The target was an HTH cro/C1-type domain-containing protein from Legionellales: MEKVNLTKQFAYRLRDAMIAAGHNSQRSPSGVCIHKLAEMTGYSLQICRKYLRGEVIPDPVKLIEIASKLNVSPGWLLFGETHNDPGTSKEHITISKSLLHHIFTKAACLYNRELVEDDVSDFLMDLINDISLINATEEQSKKIIDLAISSVSHFRHSQRT

The starting design was a 63-residue minibinder: SSAPQNILERILARARRYYEEKKEMIRESGSADKAEELREAIRRFEEFERKFEELKREFEEEQ

The predicted pose of the binder on its target:
């Protein structure tokens, strides 16, 4: 078992945060624009490169400033914690009650078709997550739900004689 | 935007995968009604594709 390297894990999360902020670069070895990191922080290119290569972790003042500029939690950036901060938990899904009701209503047929229950649960969780994240009207979301469920109900092999 | 088109493509890919598996199951079965079962599977997939394209077009028109 390899030791956890905090500086490398910090670098991965820093890169992810920069990509989420739109600072990706196809030609940079790190995948992000080092100059943009230096510009937003005021730090030298040399220290920014070290952060992105996982060679050093910033001191607490610099860590807080970097996290603020990238609109992420310093704790997440440094440790990758999955805390239940309001609006930042990855273990929670936000979906309207109307859409959730529609999913359950349409999905009832999947449970009656003798499919493997874990497969149905995984499919429904993926669907709920997808619906929670799309930029679509409620009407459009219901059409997506109907199509997704029909892709399983009409074509998935059932245990019939 | 995140990403009705991505969701639609995953839905189509799943449907196509299941559809191809269902056709192969029908071909390998001992069923006396293989031809009719295959025609029904093709018809259902063609209907699914029509609904997919209609919905995809709705999102493209809003772009």
């Amino acid at each position: 078992m390899e030791k956890v390297n905090l500086t490398k894990q910090f670098a991965y999360r820093l890169r992810d945060a920069m990509i989420a902020a739109g600072h990706n670069s196809q030609r940079s070895p790190s995948g992000v624009c080092i100059h943009k990191l230096a510009e937003m922080t005021g730090y030298s290119l040399q220290i920014c490169r070290k952060y992105l290569r996982g060679e050093v972790i910033p001191d607490p003042v610099k860590l807080i400033e970097i996290a603020s500029k990238l609109n992420v939690s310093p704790g997440w950036l440094l440790f990758g914690e999955t805390h239940n901060d309001p609006g930042t938990s990855k273990e929670h899904i936000t979906i309207s009650k109307s859409l959730l009701h529609h999913i359950f209503t349409k999905a009832a047929c999947l449970y009656n078709r003798e499919l493997v229950e874990d497969d149905v649960s995984d499919f429904l969780m993926d669907l709920i997550n997808d619906i929670s994240l799309i930029n679509a009207t409620e009407e459009q979301s219901k059409k997506i739900i109907d199509l997704a469920i029909s892709s399983v109900s009409h074509f998935r092999h059932s245990q019939r004689t | 935007s995140s990403a009705p088109q991505n969701i639609l493509e995953r839905i189509l890919a799943r449907a196509r995968r299941y559809y191809e598996e269902k056709k192969e199951m029908i071909r390998e079965s001992g069923s006396a009604d293989k031809a009719e079962e295959l025609r029904e599977a093709i018809r259902r997939f063609e209907e699914f594709e029509r609904k997919f394209e209609e919905l995809k077009r709705e999102f493209e028109e809003e772009q």

All structures and effects described here came from comparing computer predictions, and none was measured.

The first round changed the binder's tyrosine 18 to aspartate, in helix 1. The tyrosine lay against the target's Val152, Phe155 and Arg156, hydrogen bonding to the arginine. The calculation favored the mutation, and this design became the reference, the running best on which further mutations were made. Asp18 gave up Val152 but formed a salt bridge with Arg156, probably a worthwhile trade, while the binder's Arg44 gained a hydrogen bond to the target's His154.

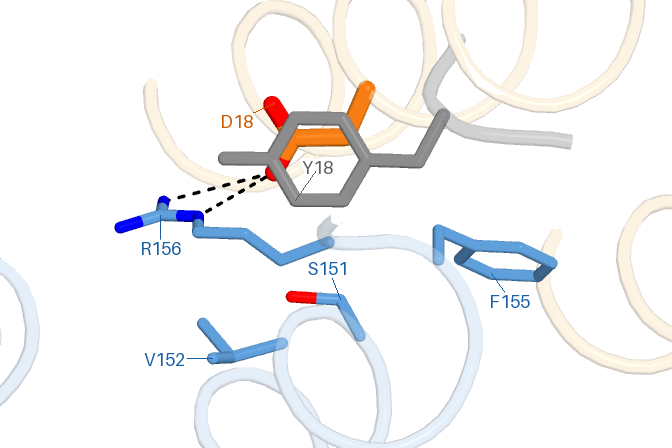
Tyrosine 18 to aspartate, with the old side chain gray, the new one orange, and the target's Ser151, Val152, Phe155 and Arg156 blue. Dashes in these pictures mark polar contacts in a single prediction; the description keeps to bonds found in a majority of the models.

Round two took alanine 3 to valine, at a loop position with no lasting target contact. The design ranked lower. Valine found no partner either, so the contacts left the drop unexplained.

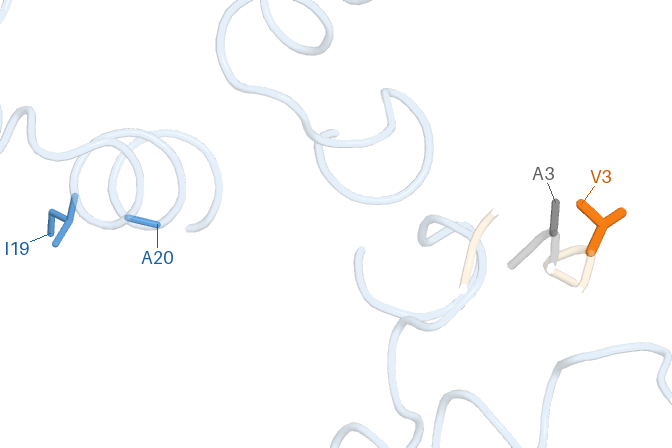
Alanine 3 to valine, with the target's Ile19 and Ala20.

Next came tyrosine 19 to leucine, replacing a helix 1 ring that rested on the target's Phe155. Computed binding went down. Leucine only grazed Phe155, suggesting that it could not match the reach and flat face of an aromatic ring.

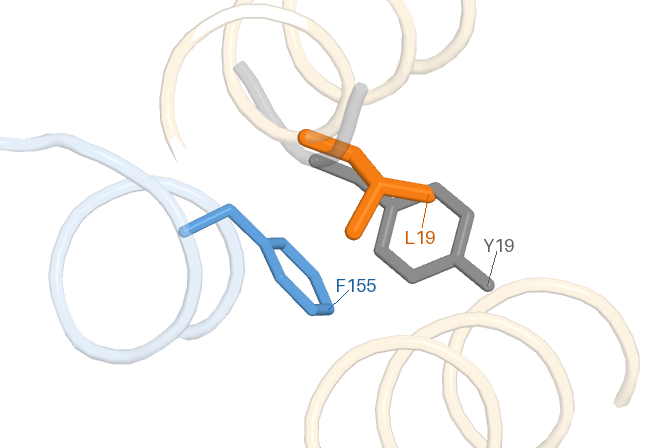
Tyrosine 19 to leucine, with the target's Phe155.

In helix 2, round four changed glutamate 58 to aspartate, shortening a side chain that formed a salt bridge with the target's Lys143. The ranking hardly moved, and the reference stayed. Asp58 hydrogen bonded to the target's Gln140 instead, perhaps offsetting the lost bridge.

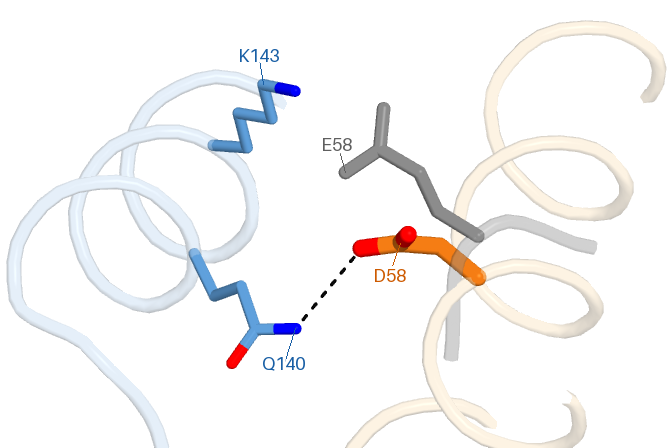
Glutamate 58 to aspartate, with the target's Gln140 and Lys143.

Round five mutated phenylalanine 45 to arginine, where helix 2 leaned on the target's Phe155. This was strongly disfavored by the calculation. Arg45 held no contact, the binder shifted, and its Asp18 and Lys22 lost their links to the target's Arg156 and His154, respectively. The ring had likely helped seat this whole region.

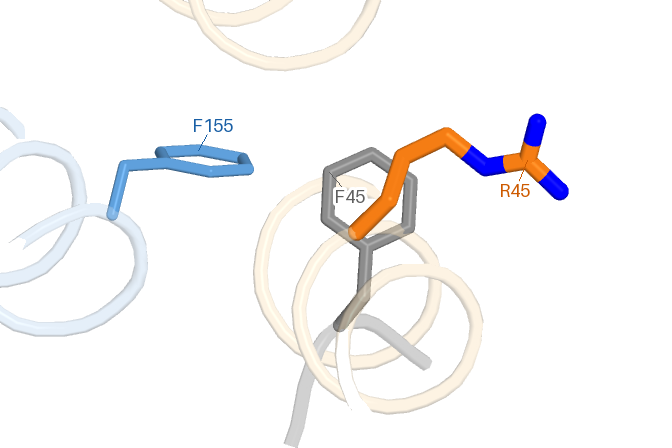
Phenylalanine 45 to arginine, with the target's Phe155.

Round six changed isoleucine 7 to leucine, early in helix 1, where it touched the target's Asp130 and Ile134. The design ranked higher and became the reference. Leu7 kept both contacts and also reached the target's Ile144, while the binder's Ser2 gained a backbone hydrogen bond with the target's Leu133. Branching farther from the backbone apparently suited this largely hydrophobic patch.

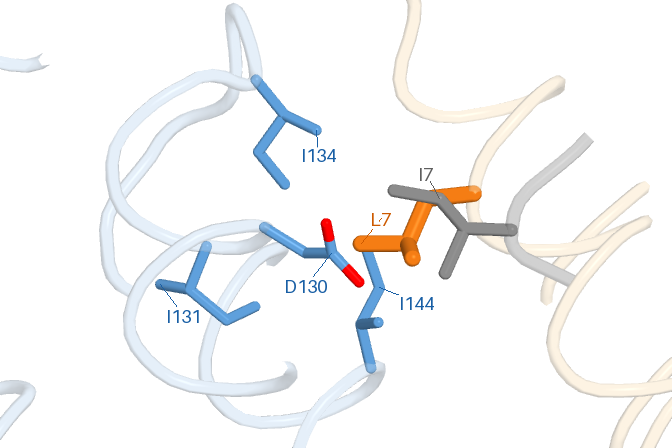
Isoleucine 7 to leucine, with the target's Asp130, Ile131, Ile134 and Ile144.

Round seven tried tyrosine 19 to phenylalanine, removing the hydroxyl from the ring beside the target's Phe155. Computed binding was about the same, and tyrosine stayed. Phe19 preserved the contact, implying that the ring mattered more than its hydroxyl.

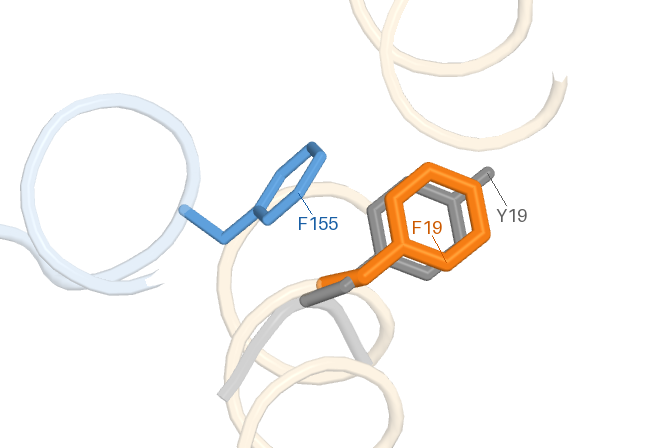
Tyrosine 19 to phenylalanine, with the target's Phe155.

Then came arginine 14 to leucine, in helix 1, removing a positive charge close to the target's likewise positive Arg156. The design ranked far lower. Leu14 made no lasting target contact, and the binder's Asp18 lost its salt bridge to Arg156. Despite the apparent repulsion, Arg14 may have helped organize these charged side chains.

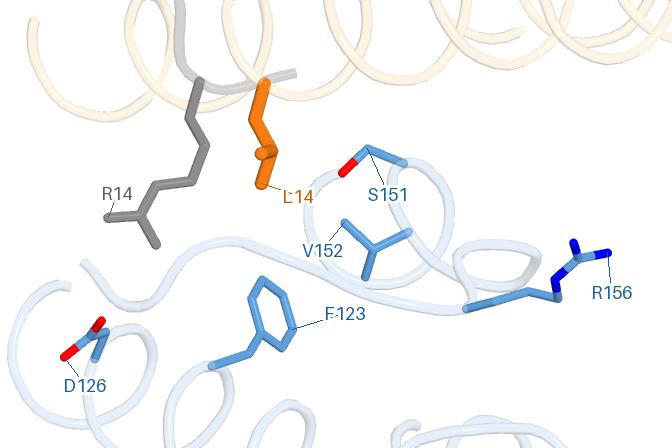
Arginine 14 to leucine, with the target's Phe123, Asp126, Ser151, Val152 and Arg156.

Round nine switched glutamate 62 to lysine at the end of helix 2, where the glutamate hydrogen bonded to the target's Gln140. The calculation showed no clear preference, so the reference stood. Lys62 only brushed Gln140, suggesting that this peripheral bond contributed little.

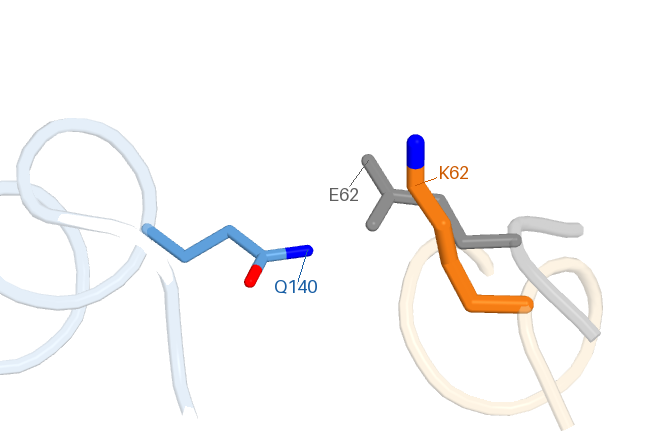
Glutamate 62 to lysine, with the target's Gln140.

Round ten took aspartate 18 to glutamate, lengthening the side chain that touched the target's Phe155 and paired with its Arg156. The mutation was predicted to destabilize the complex. Glu18 scarcely met either residue and formed no salt bridge, so the charge seemed useful only when well placed.

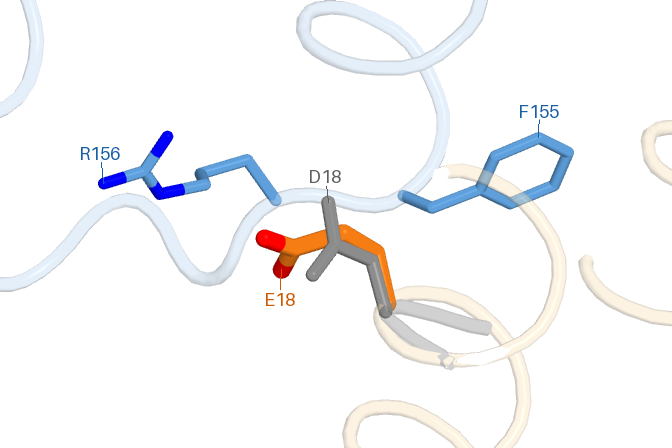
Aspartate 18 to glutamate, with the target's Phe155 and Arg156.

Round eleven changed alanine 15 to glycine, in helix 1, deleting a methyl group that lightly touched the target's Ser151 and Phe155. The ranking was essentially unchanged, and alanine remained. Glycine made similarly faint contacts, so the methyl probably added little.

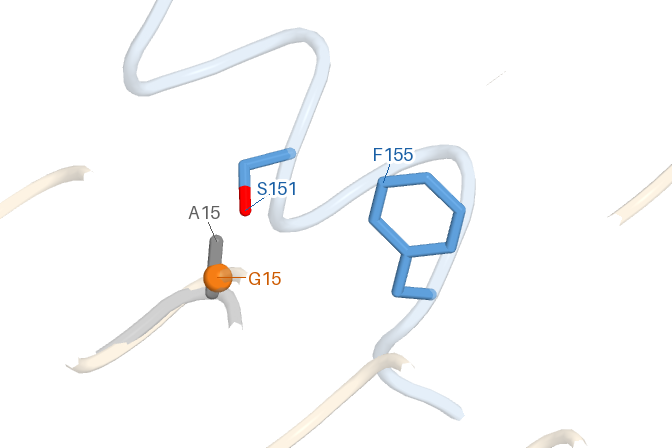
Alanine 15 to glycine, with the target's Ser151 and Phe155.

The next mutation was leucine 8 to asparagine, at a helix 1 position in marginal contact with the target's Ile144 and Leu147. Computed binding fell sharply. Asn8 had no steady partner on the target, and the binder moved, losing Ser2's backbone bonds to the target's Leu133 and Asn135 and Leu7's contact with the target's Asp130. Leu8 may have provided hydrophobic support that a polar amide could not.

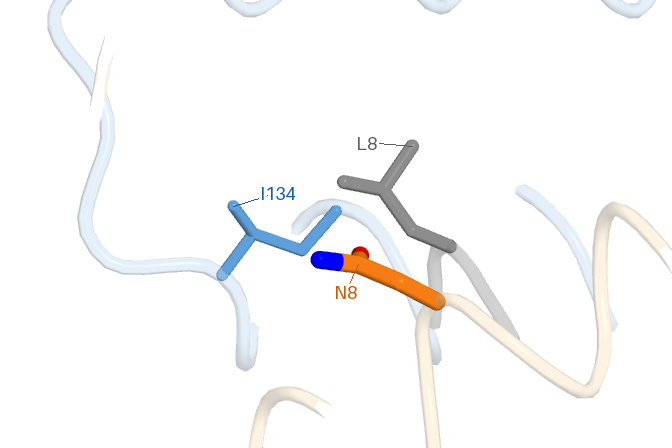
Leucine 8 to asparagine, with the target's Ile134 and the old binder laid onto the new pose.

Round thirteen changed leucine 7 to lysine, amid the target's Asp130, Ile134 and Ile144. The calculation heavily disfavored it. Lys7 retained only Ile134 and formed no salt bridge with Asp130, and the binder's Ser2 lost its backbone bonds to the target. A charged tip was presumably a poor match for the isoleucines.

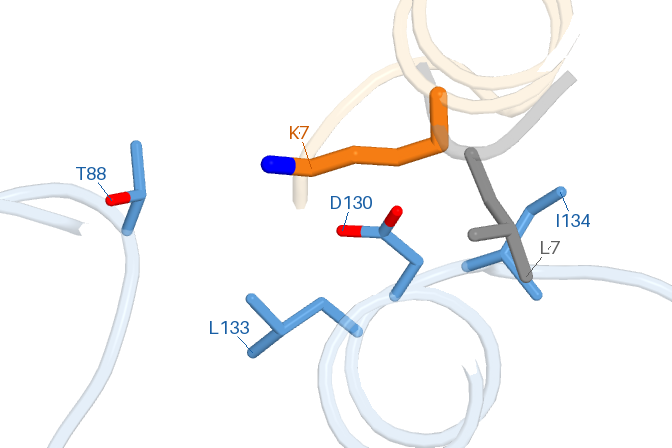
Leucine 7 to lysine, with the target's Asp130, Leu133 and Ile134 and the old binder overlaid on the new pose.

Round fourteen mutated arginine 10 to leucine, where helix 1 formed a salt bridge with the target's Asp130. The design ranked about level with the reference, which was kept. Leu10 was modelled against the target's Ile64 and Pro74, outside the main site, and this nonpolar contact may have compensated for the bridge.

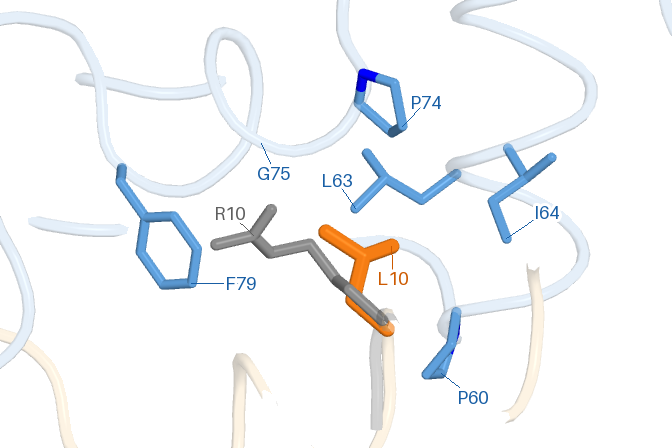
Arginine 10 to leucine, with target residues including Ile64 and Pro74 and the old binder laid onto the new pose.

In round fifteen it was phenylalanine 59 to tryptophan, enlarging a helix 2 ring that sat against the target's Gln140 and Ile144. Computed binding declined. Trp59 touched the same residues, so the contacts offered no clear explanation.

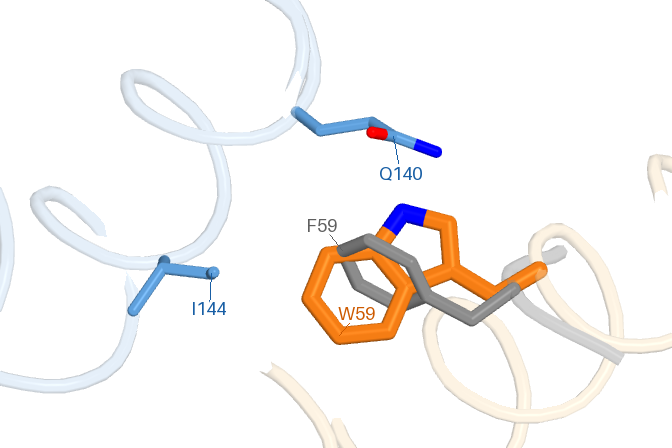
Phenylalanine 59 to tryptophan, with the target's Gln140 and Ile144.

Round sixteen took leucine 7 to histidine, again beside the target's Asp130, Ile134 and Ile144. This was predicted to destabilize the complex greatly. His7 hydrogen bonded to Asp130 and touched the target's Leu133 and Ile134, but missed Ile144. The binder shifted, and its Ser2 lost its backbone bonds to the target. A new polar bond apparently could not replace leucine's hydrophobic fit.

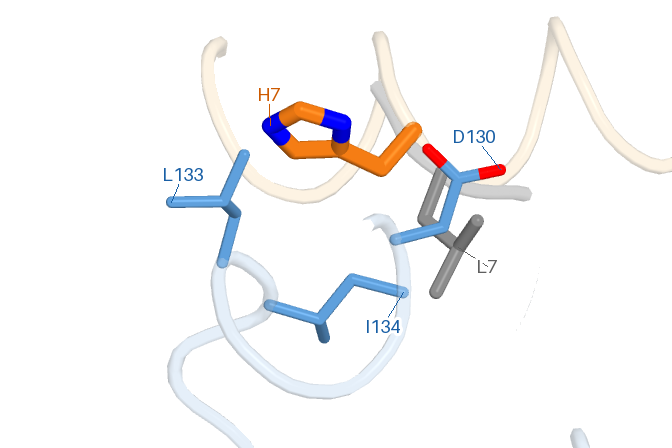
Leucine 7 to histidine, with the target's Asp130, Leu133 and Ile134 and the old binder overlaid on the new pose.

Round seventeen changed alanine 15 to methionine, where the small side chain skimmed the target's Ser151 and Phe155. The design ranked much lower. Met15 pressed against the target's Ser151 and His154, but the binder's Asp18 lost its packing against the target's Arg156, and the binder's Lys22 lost its bond to the His154 backbone. The added bulk probably crowded these neighbors.

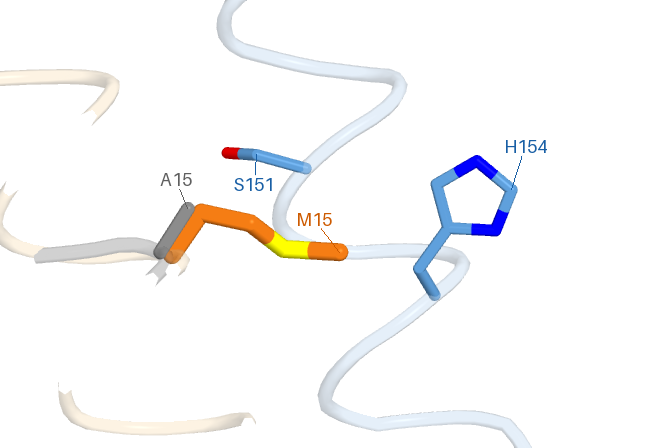
Alanine 15 to methionine, with the target's Ser151 and His154 and the old binder laid onto the new pose.

Round eighteen switched glutamate 21 to arginine, at a helix 1 position just within reach of the target's His157. Computed binding held roughly steady, and glutamate stayed. Arg21 made no persistent target contact, consistent with an edge position where charge mattered little.

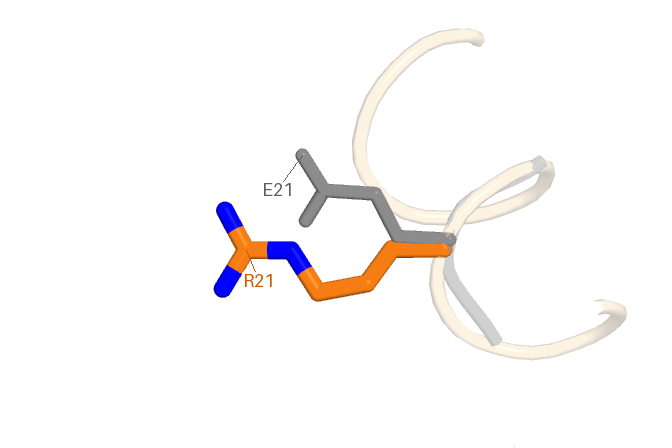
Glutamate 21 to arginine, with no target residue near enough to be drawn.

Round nineteen mutated phenylalanine 48 to tryptophan, where helix 2 lay across the target's Leu147, Ser151 and Phe155. The mutation was predicted to stabilize the complex and was kept. Trp48 preserved those contacts, reached the target's Ser150, and hydrogen bonded to both Ser150 and the Leu147 backbone. The binder's Leu55 also gained contact with Leu147. The indole likely helped by combining a broader surface with a hydrogen bond donor that phenylalanine lacked.

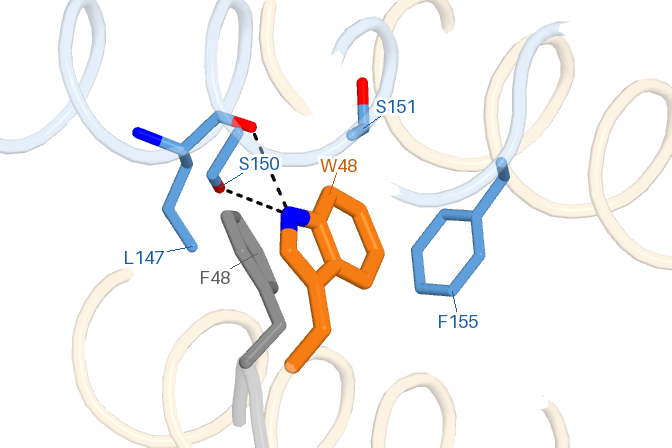
Phenylalanine 48 to tryptophan, with the target's Leu147, Ser150, Ser151 and Phe155.

The best design ranked far higher than the start and carried tyrosine 18 to aspartate, isoleucine 7 to leucine and phenylalanine 48 to tryptophan: SSAPQNLLERILARARRDYEEKKEMIRESGSADKAEELREAIRRFEEWERKFEELKREFEEEQ

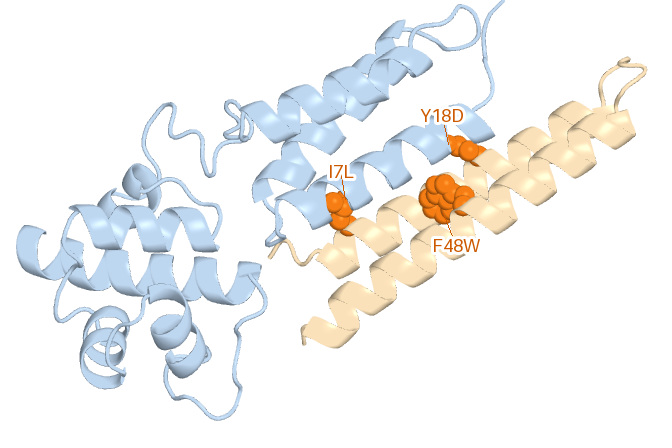
The final complex, with the target pale blue, the binder pale orange and the mutated side chains as orange spheres.

Taken together, the predictions favored a binder that covered the target's hydrophobic stretch from Ile134 to Phe155 with closely fitted side chains. That meant leucine at binder position 7 against the target's Ile134 and Ile144, tryptophan at 48 beside the target's Leu147 and Ser150, and aromatic rings at 19 and 45 around the target's Phe155. At binder position 18 they preferred a short acid near the target's Arg156, although the final model showed that contact without the salt bridge. They also favored keeping the binder's Leu8 and Arg14, which mattered more than their direct contacts suggested.

Binder positions 10, 21, 58 and 62 tolerated the mutations tried. The changes to avoid, by these predictions, were charged or polar replacements at 7, 8 and 45, leucine at 14 or 19, a bulky side chain at 15, a longer acid at 18, valine at 3 and a larger ring at 59.